The target is a Spore coat protein U domain-containing protein from Pseudomonadota.

Target sequence, possibly a single domain: MDISKRAAKYAFATVLTSLTLGTLATPPPAQAATLTGVIASTITLTGACAINGSVISAVGSSFGTLDFGIHPTLFTEASAQVNGIASTPMTFQCNSSTAPTLTVVSGVNDSHATNGNTHSMANTLAGKYVSYSLYKDAAHTSVIANGTPFFTSKNDGSSETVNIYGKAVGGAGLVPGLYTDIVTVQIDF

Starting minibinder sequence: MDDDDDGKKKKWLLFIAKADPDDNDDDDEERRRAAARQMRRMLREVRRELREENEEEERRRRRRRRG

Folding the sequences together gives this model.
Amino acid sequence: MDISKRAAKYAFATVLTSLTLGTLATPPPAQAATLTGVIASTITLTGACAINGSVISAVGSSFGTLDFGIHPTLFTEASAQVNGIASTPMTFQCNSSTAPTLTVVSGVNDSHATNGNTHSMANTLAGKYVSYSLYKDAAHTSVIANGTPFFTSKNDGSSETVNIYGKAVGGAGLVPGLYTDIVTVQIDF
Amino acid sequence: MDDDDDGKKKKWLLFIAKADPDDNDDDDEERRRAAARQMRRMLREVRRELREENEEEERRRRRRRRG
Repeated sequence: MDISKRAAKYAFATVLTSLTLGTLATPPPAQAATLTGVIASTITLTGACAINGSVISAVGSSFGTLDFGIHPTLFTEASAQVNGIASTPMTFQCNSSTAPTLTVVSGVNDSHATNGNTHSMANTLAGKYVSYSLYKDAAHTSVIANGTPFFTSKNDGSSETVNIYGKAVGGAGLVPGLYTDIVTVQIDF
Repeated sequence: MDDDDDGKKKKWLLFIAKADPDDNDDDDEERRRAAARQMRRMLREVRRELREENEEEERRRRRRRRG
């Protein structure tokens, strides 16, 4: 194309003649040496996962809180959801070689769980416990058992909501104060 | 170009569960602060154990490459 246009330009000028300044430059054959410089551009991408919009970097990072709130000591049950930032559900975003899964491993007070519940929150000073369990749904019909993956990422870089619901059950002998538990979640990716 | 890294990796994360059965007494605030301090100590302990497990998992992955 470009050589053809240049050649036509010269031919036109030559036809005018005469004048020409002896511009019999036939265009050389368009064997523009194909100057193939190879630019070897490389980027190495490692799989990365983000929780609540932040890339996971430290082992044992806390990603959220399951806060059942304030209740009378005689409460029978309470419901809550694990929230990350600004009281919003946890989000998970990944693009790695295999689709990641999330699995609850254990809570530190599981040995004190009662009535078929998986976990418990401790008031260590009083030696008292509040049992609770985790669920995939707000109606508490699909329990999240320890050791069973409860979430599989689409693994396409999109942000996904991960819903973890809790139901705490009251019991006899509760005293006022803060009851806490720490739950470990494993990502396999 | 080696594919002995099977791509299986693990990371461990935590969340905190809490409930506050309460009678709305001012003395409960100091008790809550004490409980929070103890929970933070336990959190450091759990994190230390997870870091040790992560280091052991990394050693296992390296041995698989050698064997």

All structures and effects on binding described here come from computation, not from experiment.

How does the mutant K9Q+L13A+L14F compare with the parent sequence, meaning the best design so far, here the starting one? All three swaps lie in the binder's strand, where K9 touches target F189, L13 nestles among target I51, I56, S61, F63 and I187, and L14 meets target G60, I182 and T184.

Prediction: It scores far below the parent. Q9 keeps the same contacts, but A13 loses target I51, I56 and I187, and F14 trades T184 for S61 and S62. An underfilled hydrophobic pocket is a likely cause, perhaps compounded by the bulkier ring.

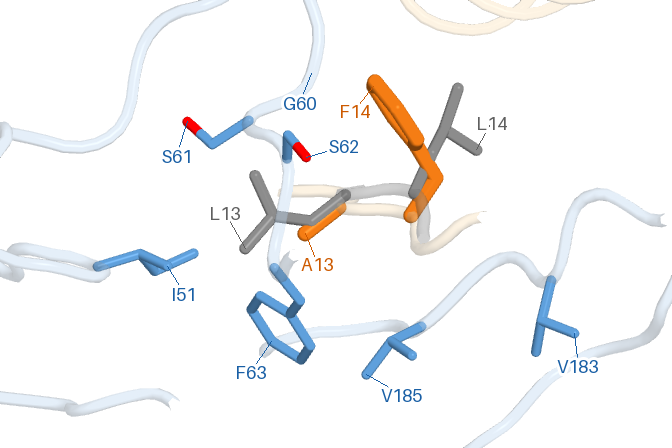
L13A and L14F, with old side chains gray, new ones orange and target residues, including I51, S61 and F63, blue. Each close-up shows one of several predicted models, with close polar atoms joined by dashes; a bond that most other predictions lack is treated as absent in the text.

What does W12F+L13V do? In the binder's strand, W12 lies against target T184 and hydrogen-bonds to Q186, while L13 occupies the hydrophobic pocket.

Prediction: The mutant scores about level with the parent, which stays. F12 keeps its packing without the Q186 bond, and V13 touches target I51, F63, V185 and I187. Valine apparently fills enough of the pocket.

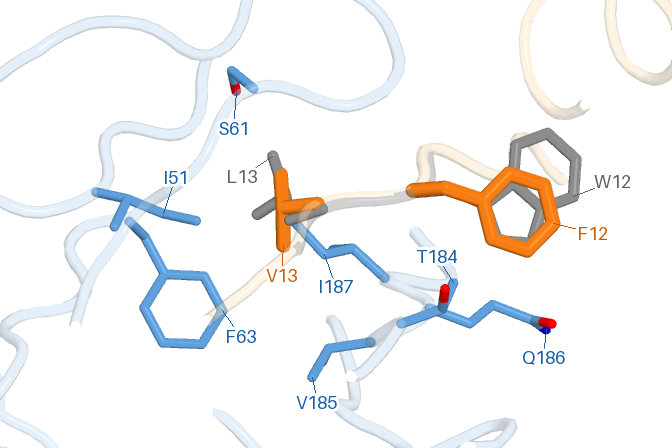
W12F and L13V beside target I51, F63, T184 and Q186.

How does L14D+P21A+L50N fare? Binder L14 touches target I182 and T184, P21 rests on target T73 and Y179, and L50, in the binder's long helix, also meets T184.

Prediction: It is strongly disfavored by the calculation, which finds no reliable bound arrangement. A charge at the largely nonpolar site of position 14 may be costly, but the swaps cannot be separated.

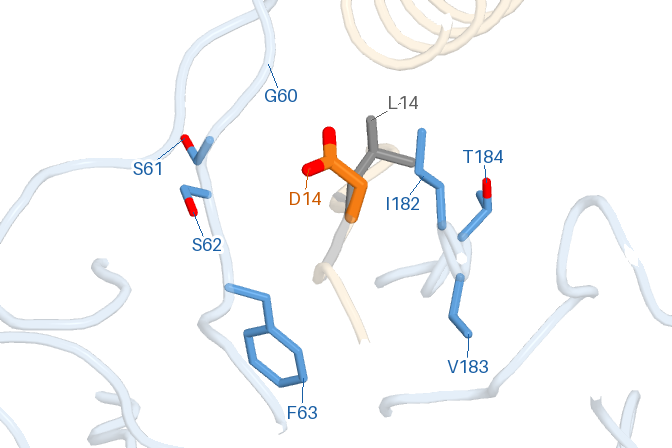
L14D near target F63, I182 and T184.

What follows from D20S+D28P? Binder D20 pairs its backbone with target G69 and H71 and touches I70 and L178, while D28, in a binder loop, grazes target P176.

Prediction: This is a far poorer predicted binder, with no trustworthy placement on the target. Serine may offer too little packing, or proline may distort the loop.

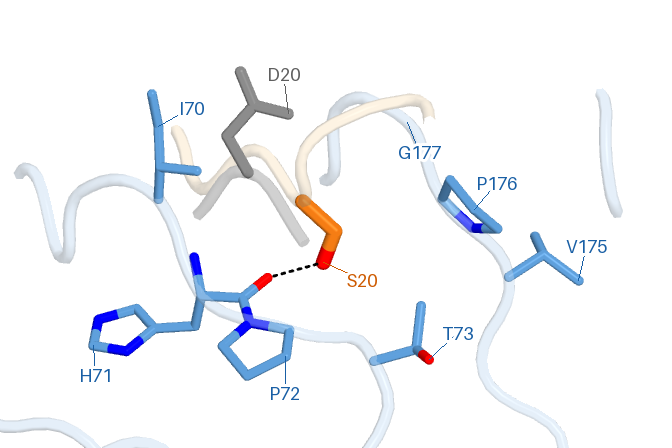
D20S near target I70, H71 and P176.

Where does I16M+L50F land? Binder I16 makes backbone hydrogen bonds with target G64 and L66, and L50 leans from the helix onto target T184.

Prediction: It is far inferior by the score. The complex is too uncertain to read contacts from, so the cause remains open.

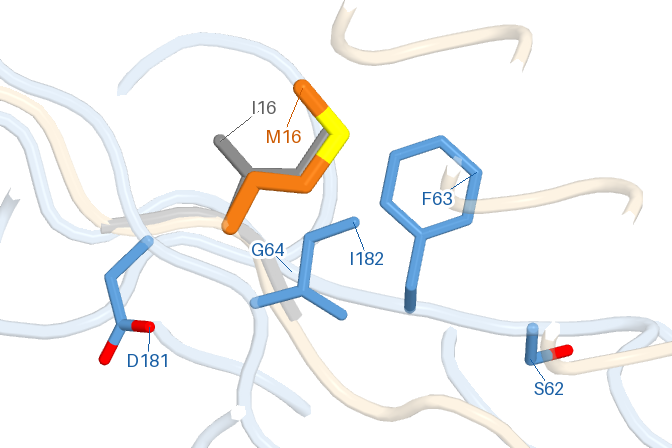
I16M near target S62, G64 and I182.

What is the effect of A34K+M42L, both in the binder's helix? A34 only brushes target L125, and M42 rests on target I182.

Prediction: The mutant scores below the parent. K34 now lies against L125 and L42 still meets I182. Target Q186 gains a contact with binder K10 but loses its hydrogen bond to W12. These shifts do not clearly explain the decline.

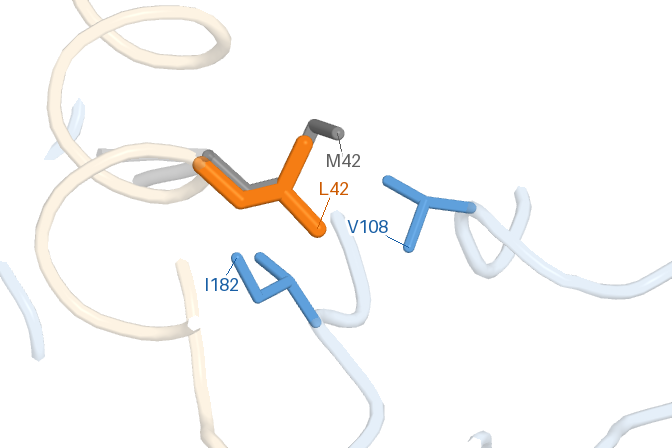
M42L beside target V108 and I182.

How does K9H+A17K+Q38Y compare? On the binder's strand, K9 touches target F189 and A17 points toward target L66, M121 and Y132. On the helix, Q38 meets target T124.

Prediction: The calculation heavily disfavors it and yields no dependable complex. Lysine at the hydrophobic site of position 17 is a plausible cause, though it is not tested alone.

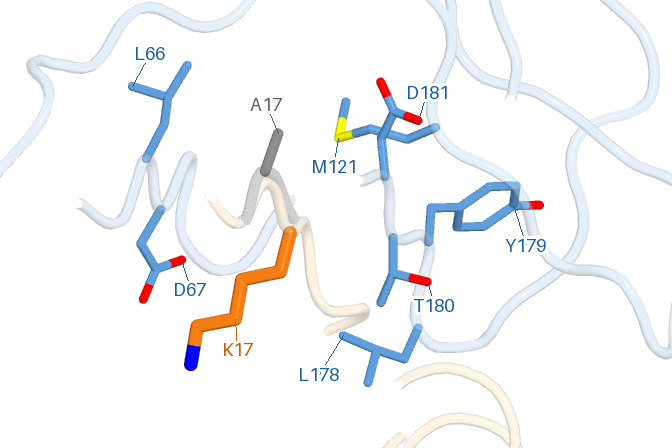
A17K near target L66, M121 and D181.

What happens with K18G+R47H? Binder K18 forms a salt bridge with target D67 and touches T65 and L178, while binder R47 hydrogen-bonds from the helix to the backbone of target G60.

Prediction: It scores far below the parent, and its position on the target is unresolved. Glycine cannot form the salt bridge and tends to destabilize strands, while histidine may be too short to reach G60.

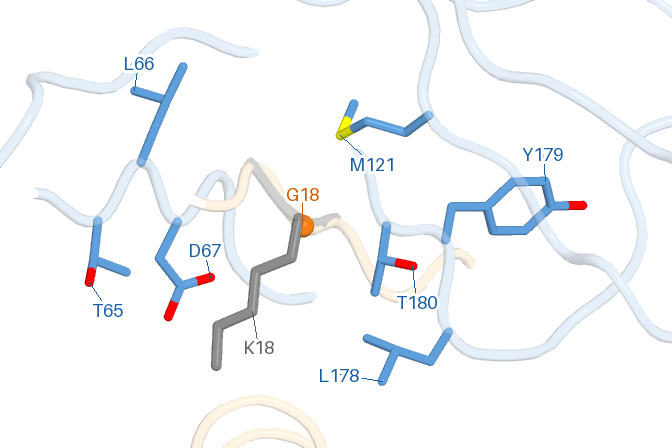
K18G near target T65, D67 and L178.

How does L14V+R31Q fare? Binder L14 lies against target G60, I182 and T184, whereas R31, in the helix, has no lasting contact with the target.

Prediction: It is superior by the score and becomes the parent sequence. V14 keeps the backbone bonds to target S61 and F63 and touches S62 and I182. Q31 meets target G177 and hydrogen-bonds to the L178 backbone. Valine's preference for strands, the added helix anchor or both could be responsible.

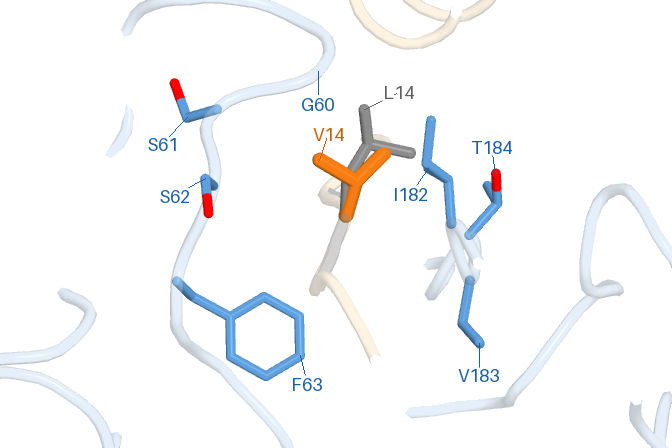
L14V beside target S61, S62, F63 and I182.

What does F15I+A17V do to this parent? Binder F15 sits in a broad pocket formed by target F63, G64, L66, V82, L134, V183 and V185, and A17 faces target L66, M121 and Y132.

Prediction: The mutant is a poorer predicted binder. V17 adds target F68 and D181, but I15 retains only F63, V82 and V185. Isoleucine probably leaves empty some of the space that the ring fills.

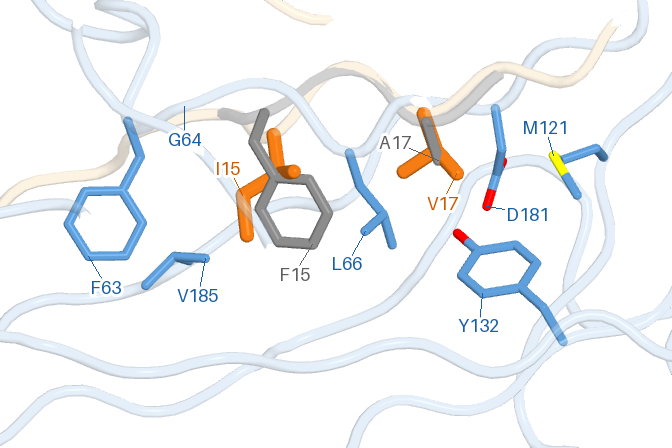
F15I and A17V among target F63, L66, M121, Y132 and V185.

Where does A17Q+R32K land? Binder A17 tucks against target L66, M121 and Y132, and R32, in the helix, skims target L178.

Prediction: It is far inferior by the score. K32 still only skims L178, Q17 makes just glancing contacts, and binder W12, V14 and F15 each lose an interaction. A long polar side chain seems to fit this hydrophobic site badly, unsettling the strand.

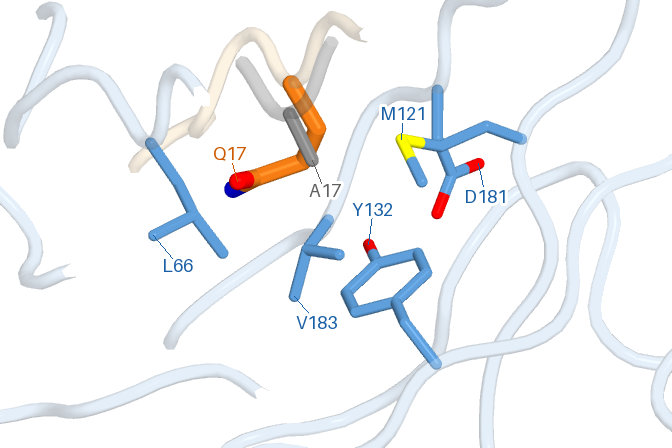
A17Q beside target L66, M121 and Y132.

What about F15I+A17V+A19L? Binder F15 fills the broad pocket, A17 faces target L66, M121 and Y132, and A19, next along that face of the strand, touches target F68 and M121.

Prediction: The calculation disfavors it. L19 reaches on to target H71 and F75 and V17 again adds contacts, but I15 sheds much of the ring's packing, and binder P21 loses its backbone bond to target G177. Extra bulk elsewhere apparently does not make up for the missing ring.

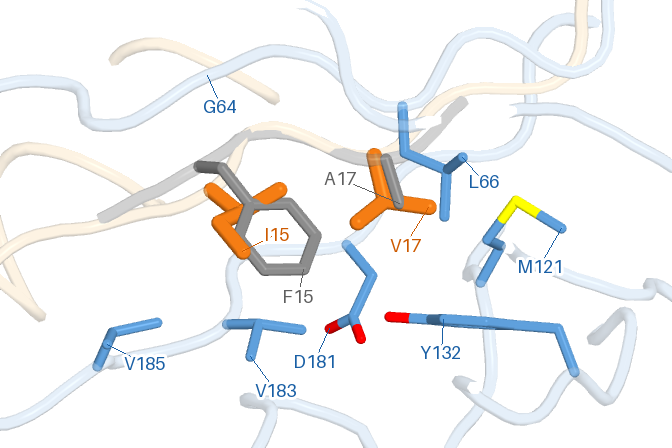
F15I and A17V near target L66, M121, V183 and V185.

How does the helix mutant Q38N+L50I compare? In the current parent, binder Q38 lightly contacts target T124 and L125, and L50 rests on target T184.

Prediction: It scores far below the parent. N38 settles against T124, and I50 moves from T184 to target V59. Binder P21, V46 and R47 lose interactions while Q31, A34 and M42 gain some. The helix may shift, but the contacts do not account for so large a drop.

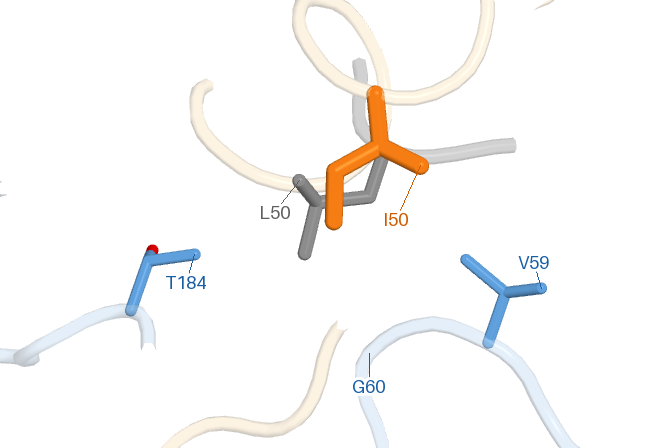
L50I beside target V59, G60 and T184.

What results from W12R+I16H? Binder W12 now covers target V59, T184 and Q186, hydrogen-bonding to the last, and I16 pairs through its backbone with target G64 and L66.

Prediction: This is a poorer predicted binder. R12 keeps the Q186 bond and exchanges V59 for target V105, while H16 adds a hydrogen bond to target S62. The new polar contact may not repay the loss of hydrophobic surface.

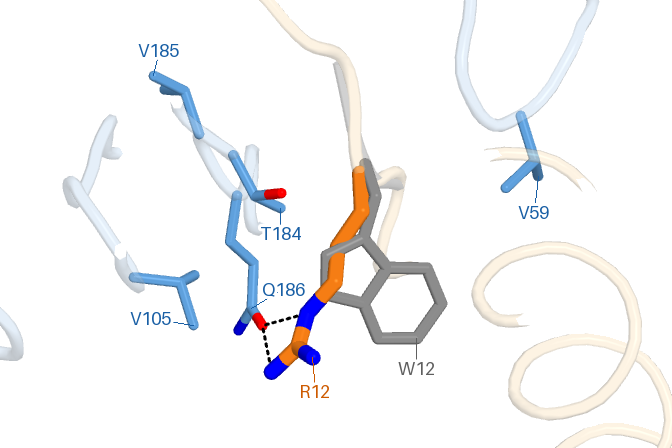
W12R beside target V59, V105, T184 and Q186.

How does L13V+D22P+D23G fare? Binder L13 fills the pocket around target I51 and F63, D22 ends the strand with a backbone bond to target H71, and D23, in the following loop, has no stable partner.

Prediction: It is inferior by the score. V13 loses target I56 and S61, P22 touches target I70 but lacks the H71 bond, and G23 stays unengaged. Since L13V is tolerated in an earlier mutant, suspicion falls on proline, which has no backbone NH to donate, or on the flexible glycine.

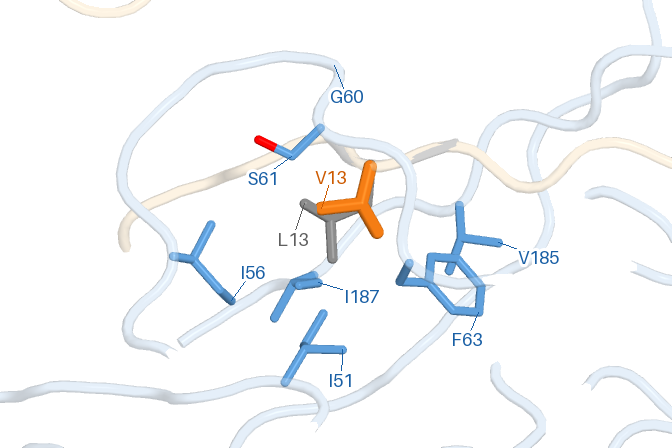
L13V among target I51, I56, F63 and I187.

What does K11H+A19V+D22Y do? Along the binder's strand, K11 touches target I56 and F189, A19 meets target F68 and M121, and D22 bonds only through its backbone to target H71.

Prediction: The mutant is favored by the calculation and becomes the parent sequence. H11 adds a hydrogen bond to the backbone of target I187, and V19 extends its packing to target V130 and Y179. Y22 lies across target I70, H71 and P72 and gains a backbone bond to T73. Both ends of the strand seem better secured, though no single swap can take the credit.

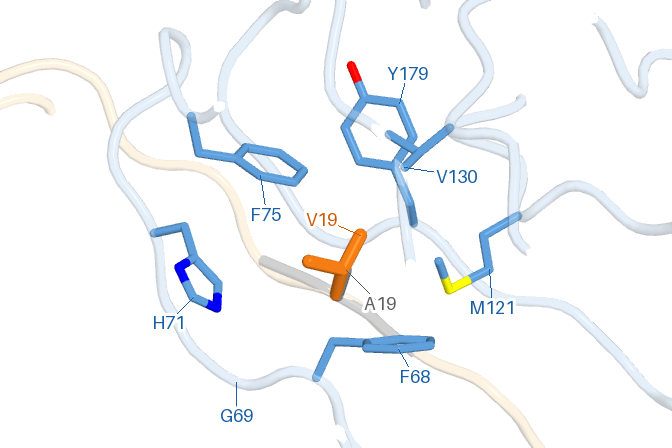
A19V among target F68, M121, V130 and Y179.

Where does A17V+M39L land against this parent? Binder A17 faces target L66, M121 and Y132, and M39, in the helix, touches target T180.

Prediction: The score is essentially unchanged, and the parent stays. V17 adds target F68 and D181, and L39 reaches target I182 as binder M42 loses it. Valine appears acceptable at position 17, which points to F15I as the likelier liability in the earlier mutants carrying both.

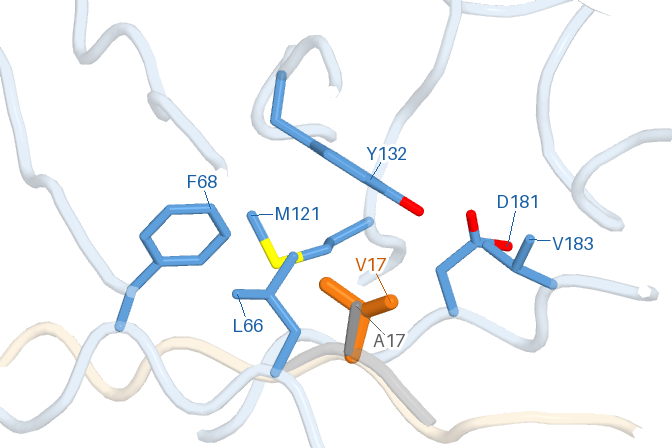
A17V among target L66, F68, M121 and Y132.

How does L13V+M39L compare? Binder L13 contacts target I51, I56, S61, F63 and I187, and M39 sits on target T180.

Prediction: It roughly ties with the parent and is not carried forward. V13 gives up I56 and S61 but holds the rest of the pocket, and L39 again takes over target I182 from binder M42. These conservative swaps seem to preserve the packing that matters.

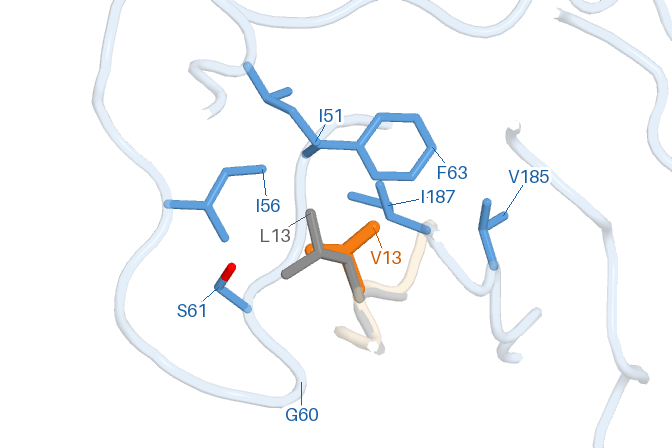
L13V beside target I51, I56, S61 and I187.

The best design overall carries K11H+L14V+A19V+D22Y+R31Q and is a far better predicted binder than the start, with a confidently modelled interface.

Final sequence: MDDDDDGKKKHWLVFIAKVDPYDNDDDDEEQRRAAARQMRRMLREVRRELREENEEEERRRRRRRRG

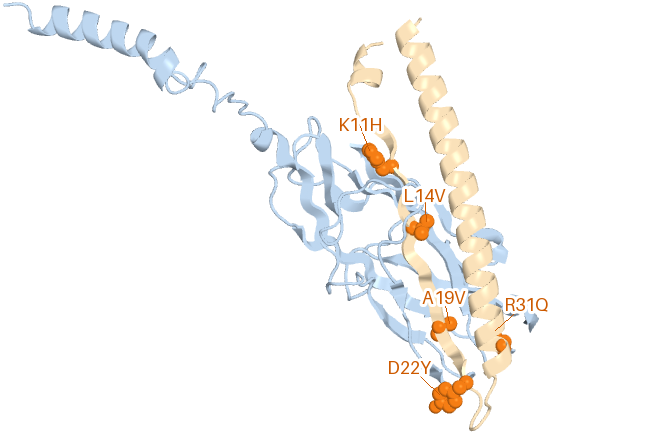
The final complex, with the target pale blue, the binder pale orange and the side chains of K11H+L14V+A19V+D22Y+R31Q as orange spheres.

Against this target, the predictions favor a binder strand, running from position 9 to 22, that pairs its backbone with target segments on both sides and sets alternating side chains into a hydrophobic groove. Position 13 suits leucine or valine against target I51, F63 and I187, and position 15 appears to need the phenylalanine ring for its broad pocket. Position 17 calls for something small and nonpolar, alanine or valine, and the best design has valine at 19, beside target F68 and M121.

Around that core, the favored combination has histidine at binder position 11, an aromatic residue at 12, valine at 14, lysine at 18 for the salt bridge to target D67, and tyrosine at 22 over target I70 to P72. The helix supports the strand, with Q31 bonding to the backbone of target L178, R47 to that of target G60, and M42 and L50 covering target I182 and T184.

The calculations disfavor mutants with long polar side chains at binder position 17, alanine at 13, isoleucine at 15, a charge at 12 or 14, glycine at 18, proline at 22 or any tested replacement of L50. Because every swap is made alongside others, these preferences are inferences from combinations.